Q: The target is phosphohistidine phosphatase from Zobellella: MTDHTTPKLLTLVRHAKSSWDDPALADVDRPLGERGRRDLPAMAAYATTRLPPPDLILCSPARRTRETALAFADALGCPEGRLQFEPDLYEASGRRILALLRRQPERIGHLLLVGHMPGLGELSRMLCGAPDDKFPTCAILHMRLGMLRWNGLQAGGGELLWYQTPRQQGLRHG

The starting minibinder is: MDEKAKEFAELGKLGDDAKLADEVLEYVKEEYGEKSYKVLKKWKKVKDPKEFIKNMAYYLDEG

Predicted starting complex, target first:
């Protein structure tokens, strides 16, 4: 009985702001830029006070998402084996991300996903109706899922617990 | 600006991608300023026009 009373948690992180300094790079290879490198430690630190450690960090293979995921993994004390790179997340739609989530192992109780717009915004709005605005780089959206098994996840199946952006953490230059 | 980026992508289907890329750069200079213009101008010189329009949309969306 008790093994079915613990709700799943889903945390969505948009990669930190990328660099556009080198036009010769393929999109997948663009690194974090100066603003992203400034925002990331503060947002990862915020996460340590508000998130239980993820059982899985699922990450698009793009360099900007990898760099973001590694910082969150380090801050949250996640061993390297909990970080997985998933090619299907690169430029994935919200519905494609949902399908991927539905295939996750039952043992995963808290999944943190590092991805891209517009798919993250599509997914988060589909699941919990938030955020109303743009999902800015390095923002964190944390929700509780109503289903006890990943394969039961559907539109409307999430409840927003909190949402945080770098601006809300005072990380503006202006 | 997601809306404007979608508009430019649609216009690319109707005309010369290279001419559309020039129009996009002028729009960026006017609406986003000289810094954004200079960044994307470098990207336009290196990328084929269709890839450039996609990159521009991502650049503007990241803000």
């Amino acid at each position: 009985m008790t093994d079915h009373t613990t709700p799943k948690l889903l945390t969505l992180v948009r990669h930190a702001k990328s660099s556009w300094d080198d036009p010769a790079l393929a999109d997948v290879d663009r690194p974090l830029g100066e603003r992203g490198r400034r925002d990331l430690p503060a947002m990862a630190a915020y996460a340590t006070t508000r998130l239980p450690p993820p059982d899985l960090i699922l990450c698009s293979p793009a360099r900007r998402t990898r760099e973001t995921a590694l910082a969150f993994a380090d801050a949250l004390g996640c061993p390297e084996g909990r970080l997985q790179f998933e090619p299907d997340l690169y430029e994935a739609s919200g519905r494609r991300i949902l399908a991927l989530l539905r295939r996750q192992p039952e043992r995963i109780g808290h999944l943190l996903l590092v991805g891209h717009m517009p798919g993250l915004g599509e997914l988060s709005r589909m699941l919990c109706g938030a955020p109303d605005d743009k999902f800015p780089t390095c923002a964190i959206l944390h929700m509780r899922l109503g289903m006890l098994r990943w394969n039961g996840l559907q539109a409307g199946g999430g409840e927003l617990l909190w949402y945080q952006t770098p601006r809300q953490q005072g990380l503006r230059h202006g | 600006m997601d809306e404007k980026a979608k508009e430019f992508a649609e216009l690319g289907k109707l005309g010369d991608d290279a001419k559309l890329a020039d129009e996009v750069l002028e729009y960026v200079k006017e609406e986003y300023g000289e810094k954004s213009y200079k960044v994307l101008k470098k990207w336009k010189k290196v990328k084929d026009p269709k890839e450039f329009i996609k990159n521009m949309a991502y650049y503007l969306d990241e803000g």

A: All structures and effects on binding discussed here are computed, not measured.

Q: Would swapping the starting binder for the Y59→F/E62→K variant improve our hit?

A: No, a large setback is predicted, with no reliable bound structure. Binder Y59 rests against target W20, while binder E62 hydrogen-bonds to target K17 and S18 and forms a salt bridge with R30. Putting a positive lysine beside that arginine is plausibly costly, though the loss of the tyrosine hydroxyl may contribute.

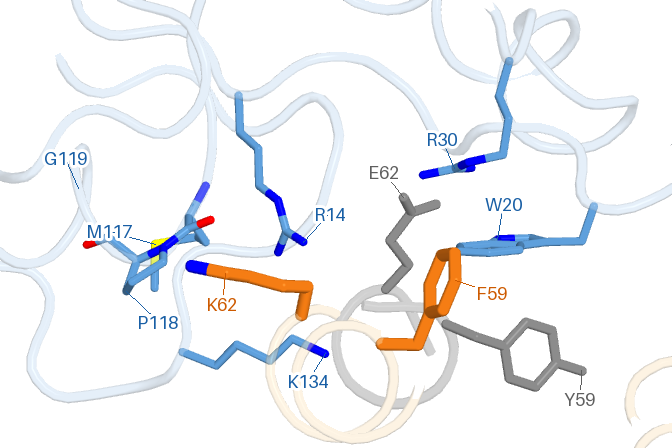
Y59→F/E62→K is overlaid on the earlier pose near target W20 and R30, with old side chains gray, new ones orange and target residues blue. Only one of the repeated predictions is pictured each time, with dashes for its possible hydrogen bonds; the description keeps to bonds found in a majority of the models.

Q: Is W43→Y tolerated without loss of affinity?

A: No, predicted affinity falls sharply. Binder W43, in helix 3, hydrogen-bonds to the backbone of target W20 and lies against W20, D22, P23 and R30. Tyrosine's smaller ring may cover that patch less well, but the variant cannot be placed with confidence.

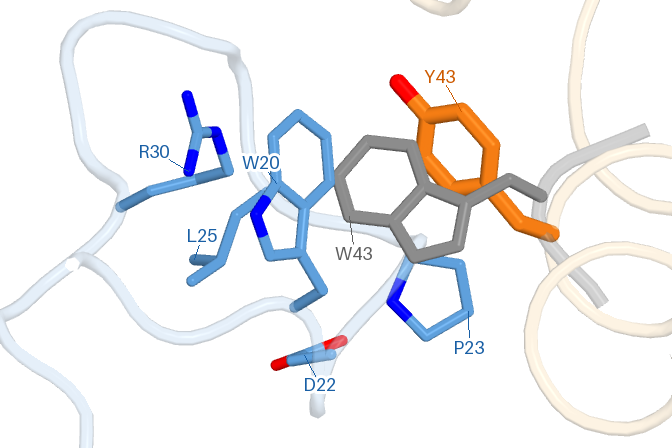
W43→Y is overlaid on the earlier pose beside target W20, D22, P23 and R30.

Q: How does D48→K compare with the starting binder?

A: It is predicted to outperform it, and becomes the current lead. This binder loop position makes no lasting target contact with either charge, so the contacts don't explain the gain.

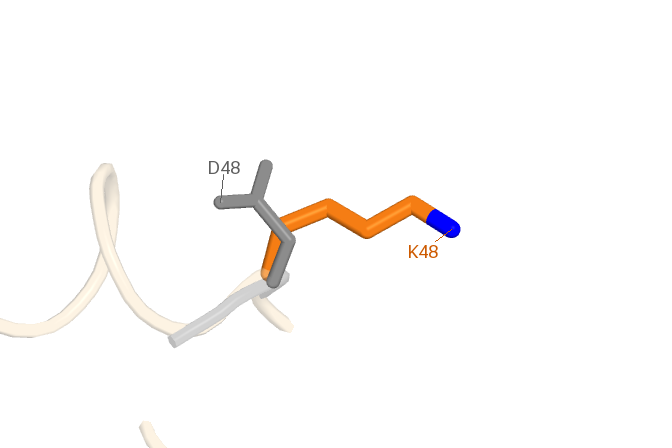
D48→K is shown with no target residue near enough to draw.

Q: Does binding get worse or better with K54→E/D61→I/E62→R?

A: Much worse, the prediction says, and no clear binding mode emerges. In helix 4, binder K54, D61 and E62 form salt bridges with target E91, R14 and R30, respectively. Reversing two charges and removing the other probably spoils that match.

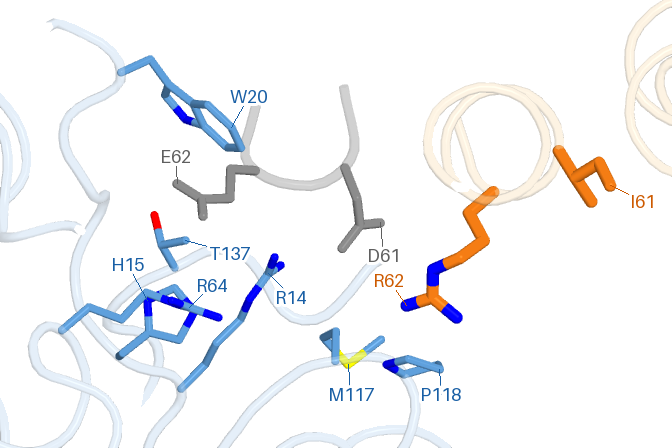
D61→I and E62→R are overlaid on the earlier pose near target R14, H15 and T137.

Q: With V46→R/Y59→F, does the binder hold on any differently?

A: Yes, it is predicted to lose much of its hold, leaving its placement uncertain. Binder V46 touches target P23, and binder Y59 touches target W20. A long, charged arginine may suit the nonpolar proline poorly, but neither substitution is isolated.

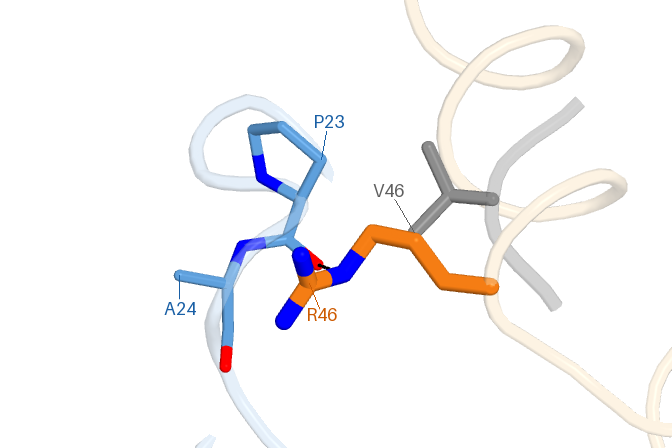
V46→R is shown beside target P23 and A24.

Q: Should I expect V46→S/K47→A/E62→D to boost binding?

A: No, expect a steep decline, without a dependable modelled complex. Serine offers target P23 less nonpolar surface than valine. Alanine lacks the amine of binder K47, which hydrogen-bonds to the target backbone at P23 and L25. Aspartate keeps the charge but may be too short for target S18 and R30. Any of these could contribute.

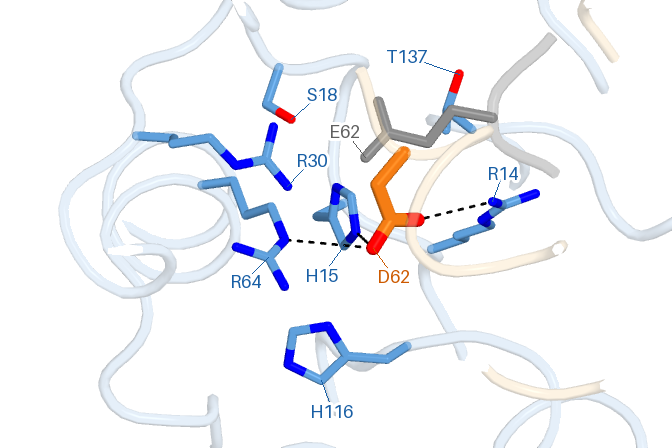
E62→D is shown near target S18, R30 and T137.

Q: Would replacing the current lead with Y58→D/D61→N/E62→S be an improvement?

A: No, a major setback is predicted, with no convincing fit. Binder Y58 lies against target W20, D27 and E91 and hydrogen-bonds to E91, so aspartate would face acidic neighbours. The other substitutions remove the charges that pair with target R14 and R30. Both effects may hurt.

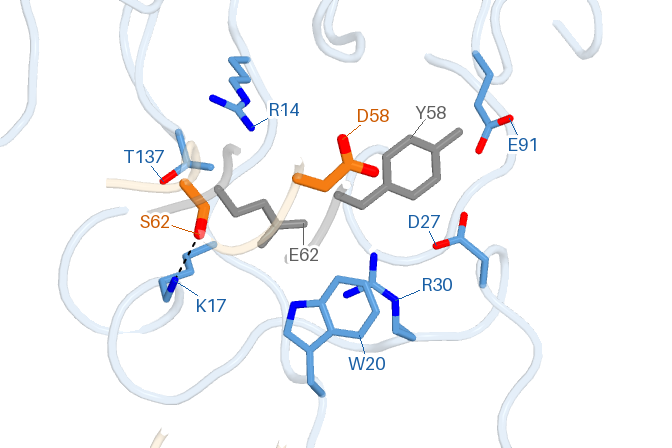
Y58→D and E62→S are shown near target W20, D27, R30 and E91.

Q: Can the binder take E30→S/Y58→G without losing affinity?

A: Yes, and predicted affinity even improves greatly, so both join D48→K in the current lead. Binder position 30, in helix 2, has no stable target contact before or after. Glycine gives up the tyrosine's contacts and only grazes target W20. The backbone of binder E62 gains a hydrogen bond to target K17, while that of binder G63 loses one to target R35. Removing the ring may let helix 4 settle better, though the credit cannot be divided between the substitutions.

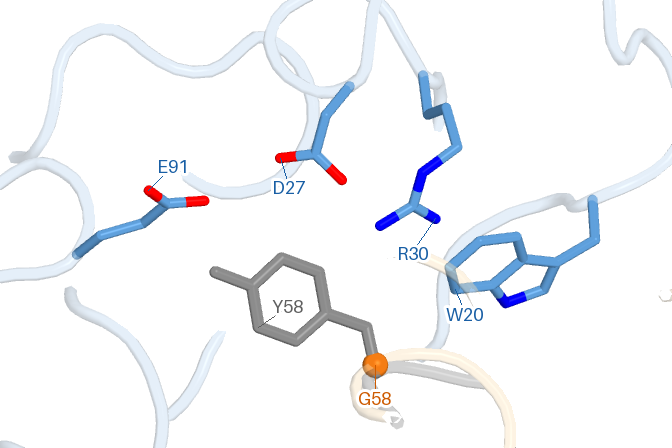
Y58→G is shown near target W20, D27, R30 and E91.

Q: How does W43→F/D61→E measure up against the current lead?

A: It is expected to underperform badly, and its bound arrangement is unresolved. Phenylalanine cannot donate tryptophan's hydrogen bond to the backbone of target W20. Glutamate keeps the charge of binder D61, but its extra length may misalign the salt bridge with target R14.

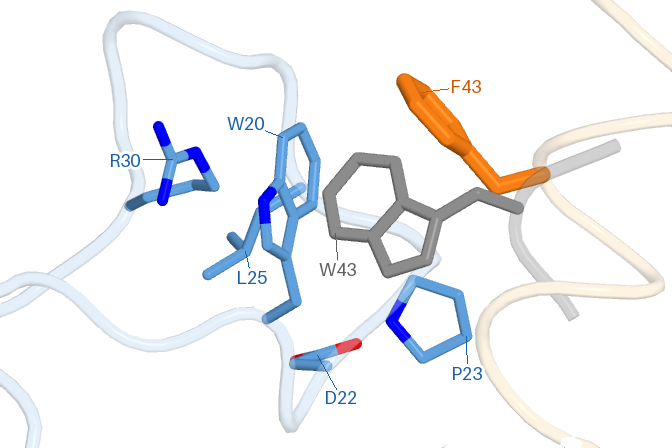
W43→F is shown beside target W20, D22, P23 and R30.

Q: Is binding better or worse with E51→L/Y59→F?

A: Far worse, as modelled. Binder E51, in helix 4, only brushes target A26 and D27, and leucine makes no persistent contact. Binder F59 still meets target W20, as tyrosine does. These small differences don't account for so large a drop.

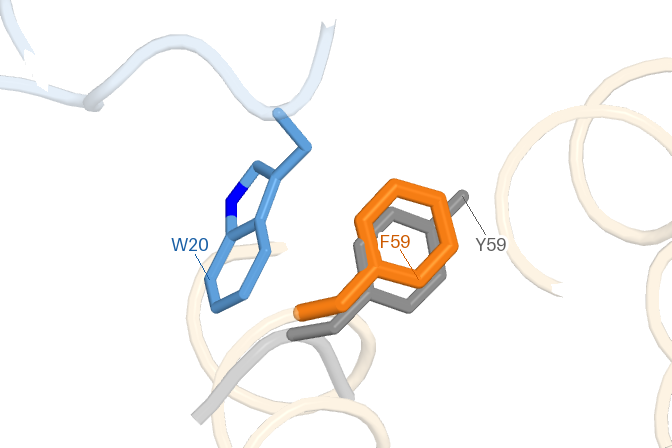
Y59→F is shown beside target W20.

Q: Does K47→F/Y59→M change the binder's hold?

A: Yes, the predicted hold is far weaker, with no trustworthy pose. Phenylalanine cannot reproduce lysine's hydrogen bonds to the target backbone at P23 and L25, and methionine removes an aromatic partner of target W20. Either loss could matter.

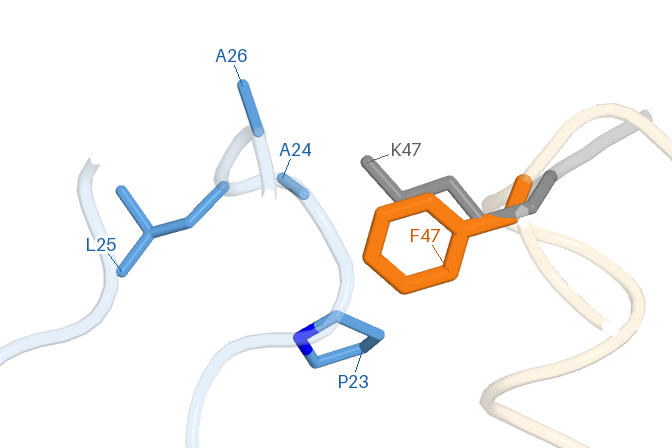
K47→F is overlaid on the earlier pose beside target P23, A24, L25 and A26.

Q: Is a boost likely from E51→L/N55→F?

A: No, expect a large decline. Binder N55, in helix 4, sits against target W20, and phenylalanine reaches target D27 as well. Binder G63 regains its backbone hydrogen bond to target R35, while binder position 51 loses its faint contacts. Added contacts evidently guarantee nothing. E51→L also appears in an earlier unfavorable variant, so the ring cannot be singled out.

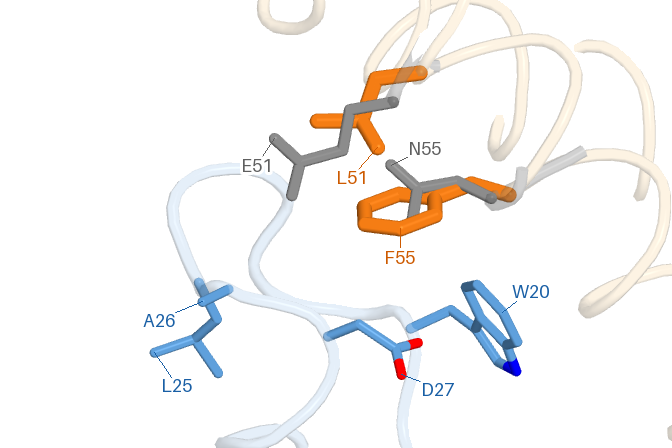
E51→L and N55→F are shown near target W20, A26 and D27.

Q: Would putting W43→Y into the current lead improve our hit?

A: No, it is a large predicted setback. Tyrosine still touches target W20 and P23, but loses the hydrogen bond to W20 and the contacts with D22 and R30. The binder shifts: its V39 now meets target D21 and P23, and its L40 meets target W20. Meanwhile its V46 and K47 let go of the target loop, suggesting that tryptophan helps fix this design's position.

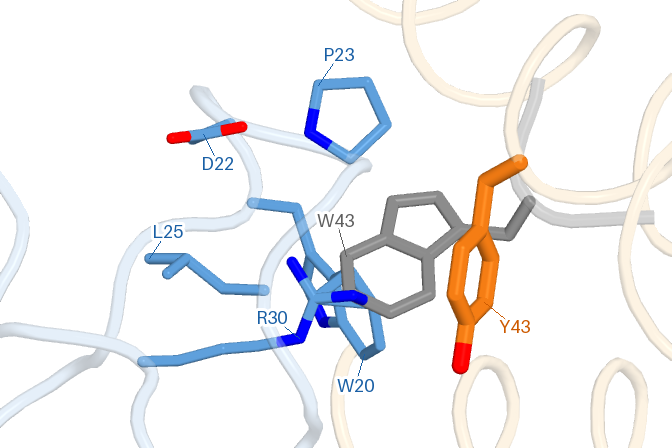
W43→Y is shown near target W20, D22, P23 and R30.

Q: Is K54→R/G58→D/E62→Q tolerated with affinity intact?

A: No, much of the predicted affinity is lost. Binder R54 only skims target D27 and E91, losing lysine's salt bridge. Binder D58 presses against target W20 and pairs with R30, but sits near the like charge of target D27. Binder Q62 keeps the hydrogen bonds to target S18 but loses the links to K17 and R30. New backbone hydrogen bonds from binder Q62 and G63 to target R35 apparently cannot offset the poorer charge matching.

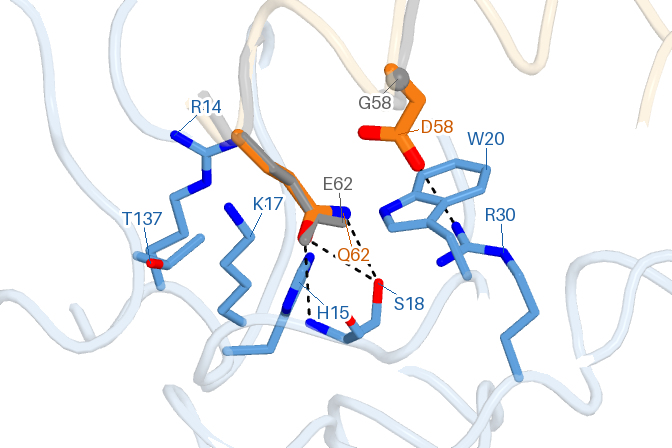
G58→D and E62→Q are shown near target S18, W20 and R30.

Q: How does V46→A compare with the current lead?

A: It is predicted to underperform. Alanine still contacts target P23, but probably buries less of the proline ring than the branched valine does.

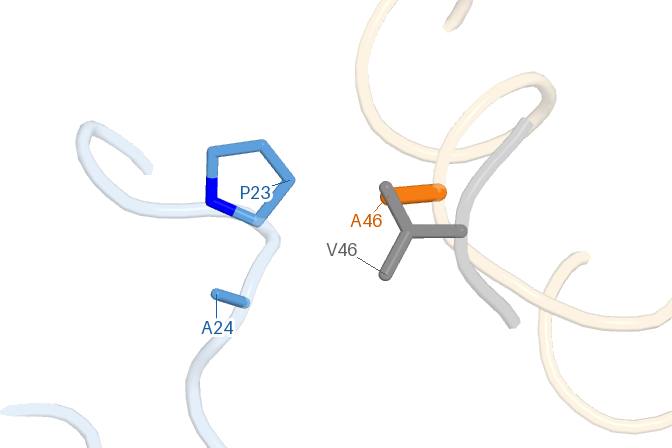
V46→A is shown beside target P23 and A24.

Q: Does V46→I/D61→A make binding worse or better?

A: Much worse, by prediction, with no well-defined complex. Alanine cannot form the salt bridge with target R14, and isoleucine adds bulk against target P23. The missing charge is a plausible cause, but crowding is possible too.

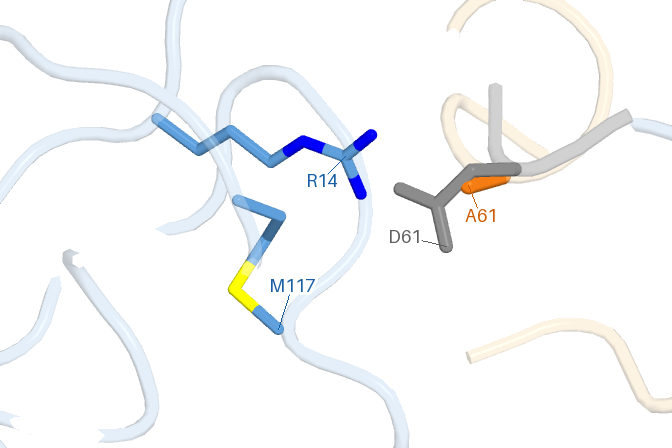
D61→A is shown near target R14 and M117.

Q: If we swap in E3→K/S36→D/W43→Y, does the binder hold on differently?

A: Yes, it is predicted to hold on better, and this becomes the current lead. Binder Y43 loses tryptophan's contacts with target D22 and R30, but keeps those with W20 and P23 and, this time, the hydrogen bond to the W20 backbone. Since W43→Y alone fares far worse in the same background, one or both accompanying substitutions make the difference. Binder positions 3 and 36, in helices 1 and 3, make no sustained target contact before or after, so how they help is unclear.

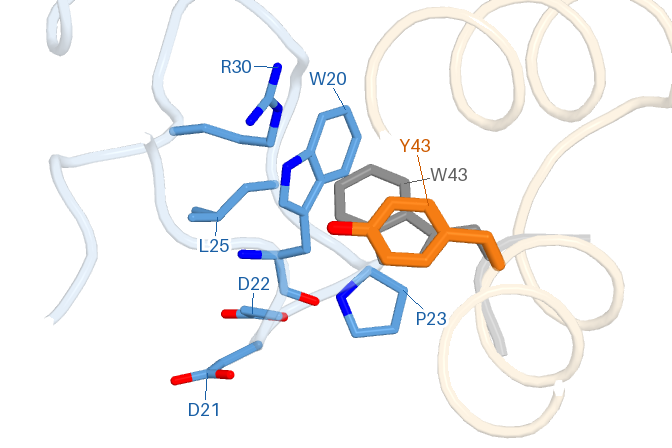
W43→Y is shown near target W20, D21, D22 and P23.

Q: Should I expect K47→S to strengthen binding?

A: No, expect a decline. The binder's loop lysine hydrogen-bonds to the target backbone at P23 and L25, whereas serine keeps no regular contact, probably because it is too short to reach.

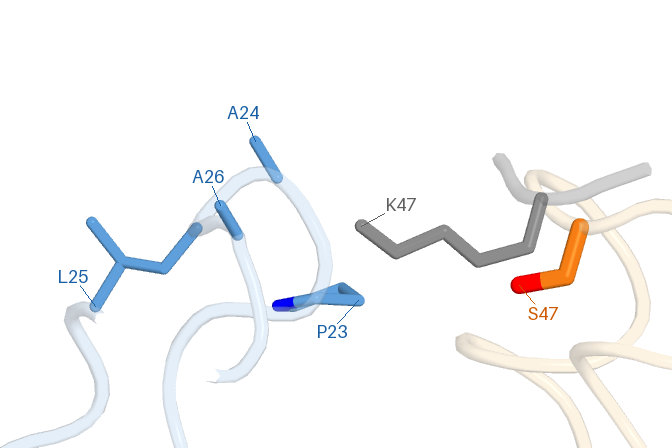
K47→S is shown beside target P23, A24, L25 and A26.

Q: Which design comes out best overall?

A: The one carrying E3→K/S36→D/W43→Y on top of D48→K and E30→S/Y58→G. It is predicted to bind far better than the start, with a confidently modelled interface. Its sequence is: MDKKAKEFAELGKLGDDAKLADEVLEYVKSEYGEKDYKVLKKYKKVKKPKEFIKNMAGYLDEG

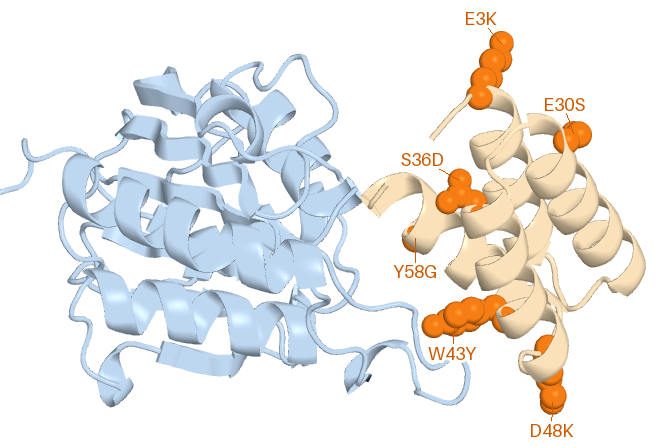
The final complex is shown with the target pale blue, the binder pale orange and side chains that differ from the start as orange spheres.

Q: What does this target want from a binder?

A: The predictions favor a close fit around the target loop from W20 to L25. At binder position 43, they favor an aromatic side chain that hydrogen-bonds to the target backbone: tryptophan, or tyrosine when accompanied by E3→K/S36→D. Binder V46 supplies a compact nonpolar partner for target P23, and binder K47 a long hydrogen-bond donor. Shortening either weakens predicted binding.

Along helix 4, they favor keeping binder N55 and Y59 against target W20, with glycine at binder position 58. Binder K54, D61 and E62 complement the charges of target E91, R14 and R30, and the binder's E62 also hydrogen-bonds to target S18. These preferences are less certain individually, because they come from combined substitutions. The predictions argue against reversing or neutralizing those charges, placing an acid beside target D27, and assuming that a conservative swap or an extra contact is harmless.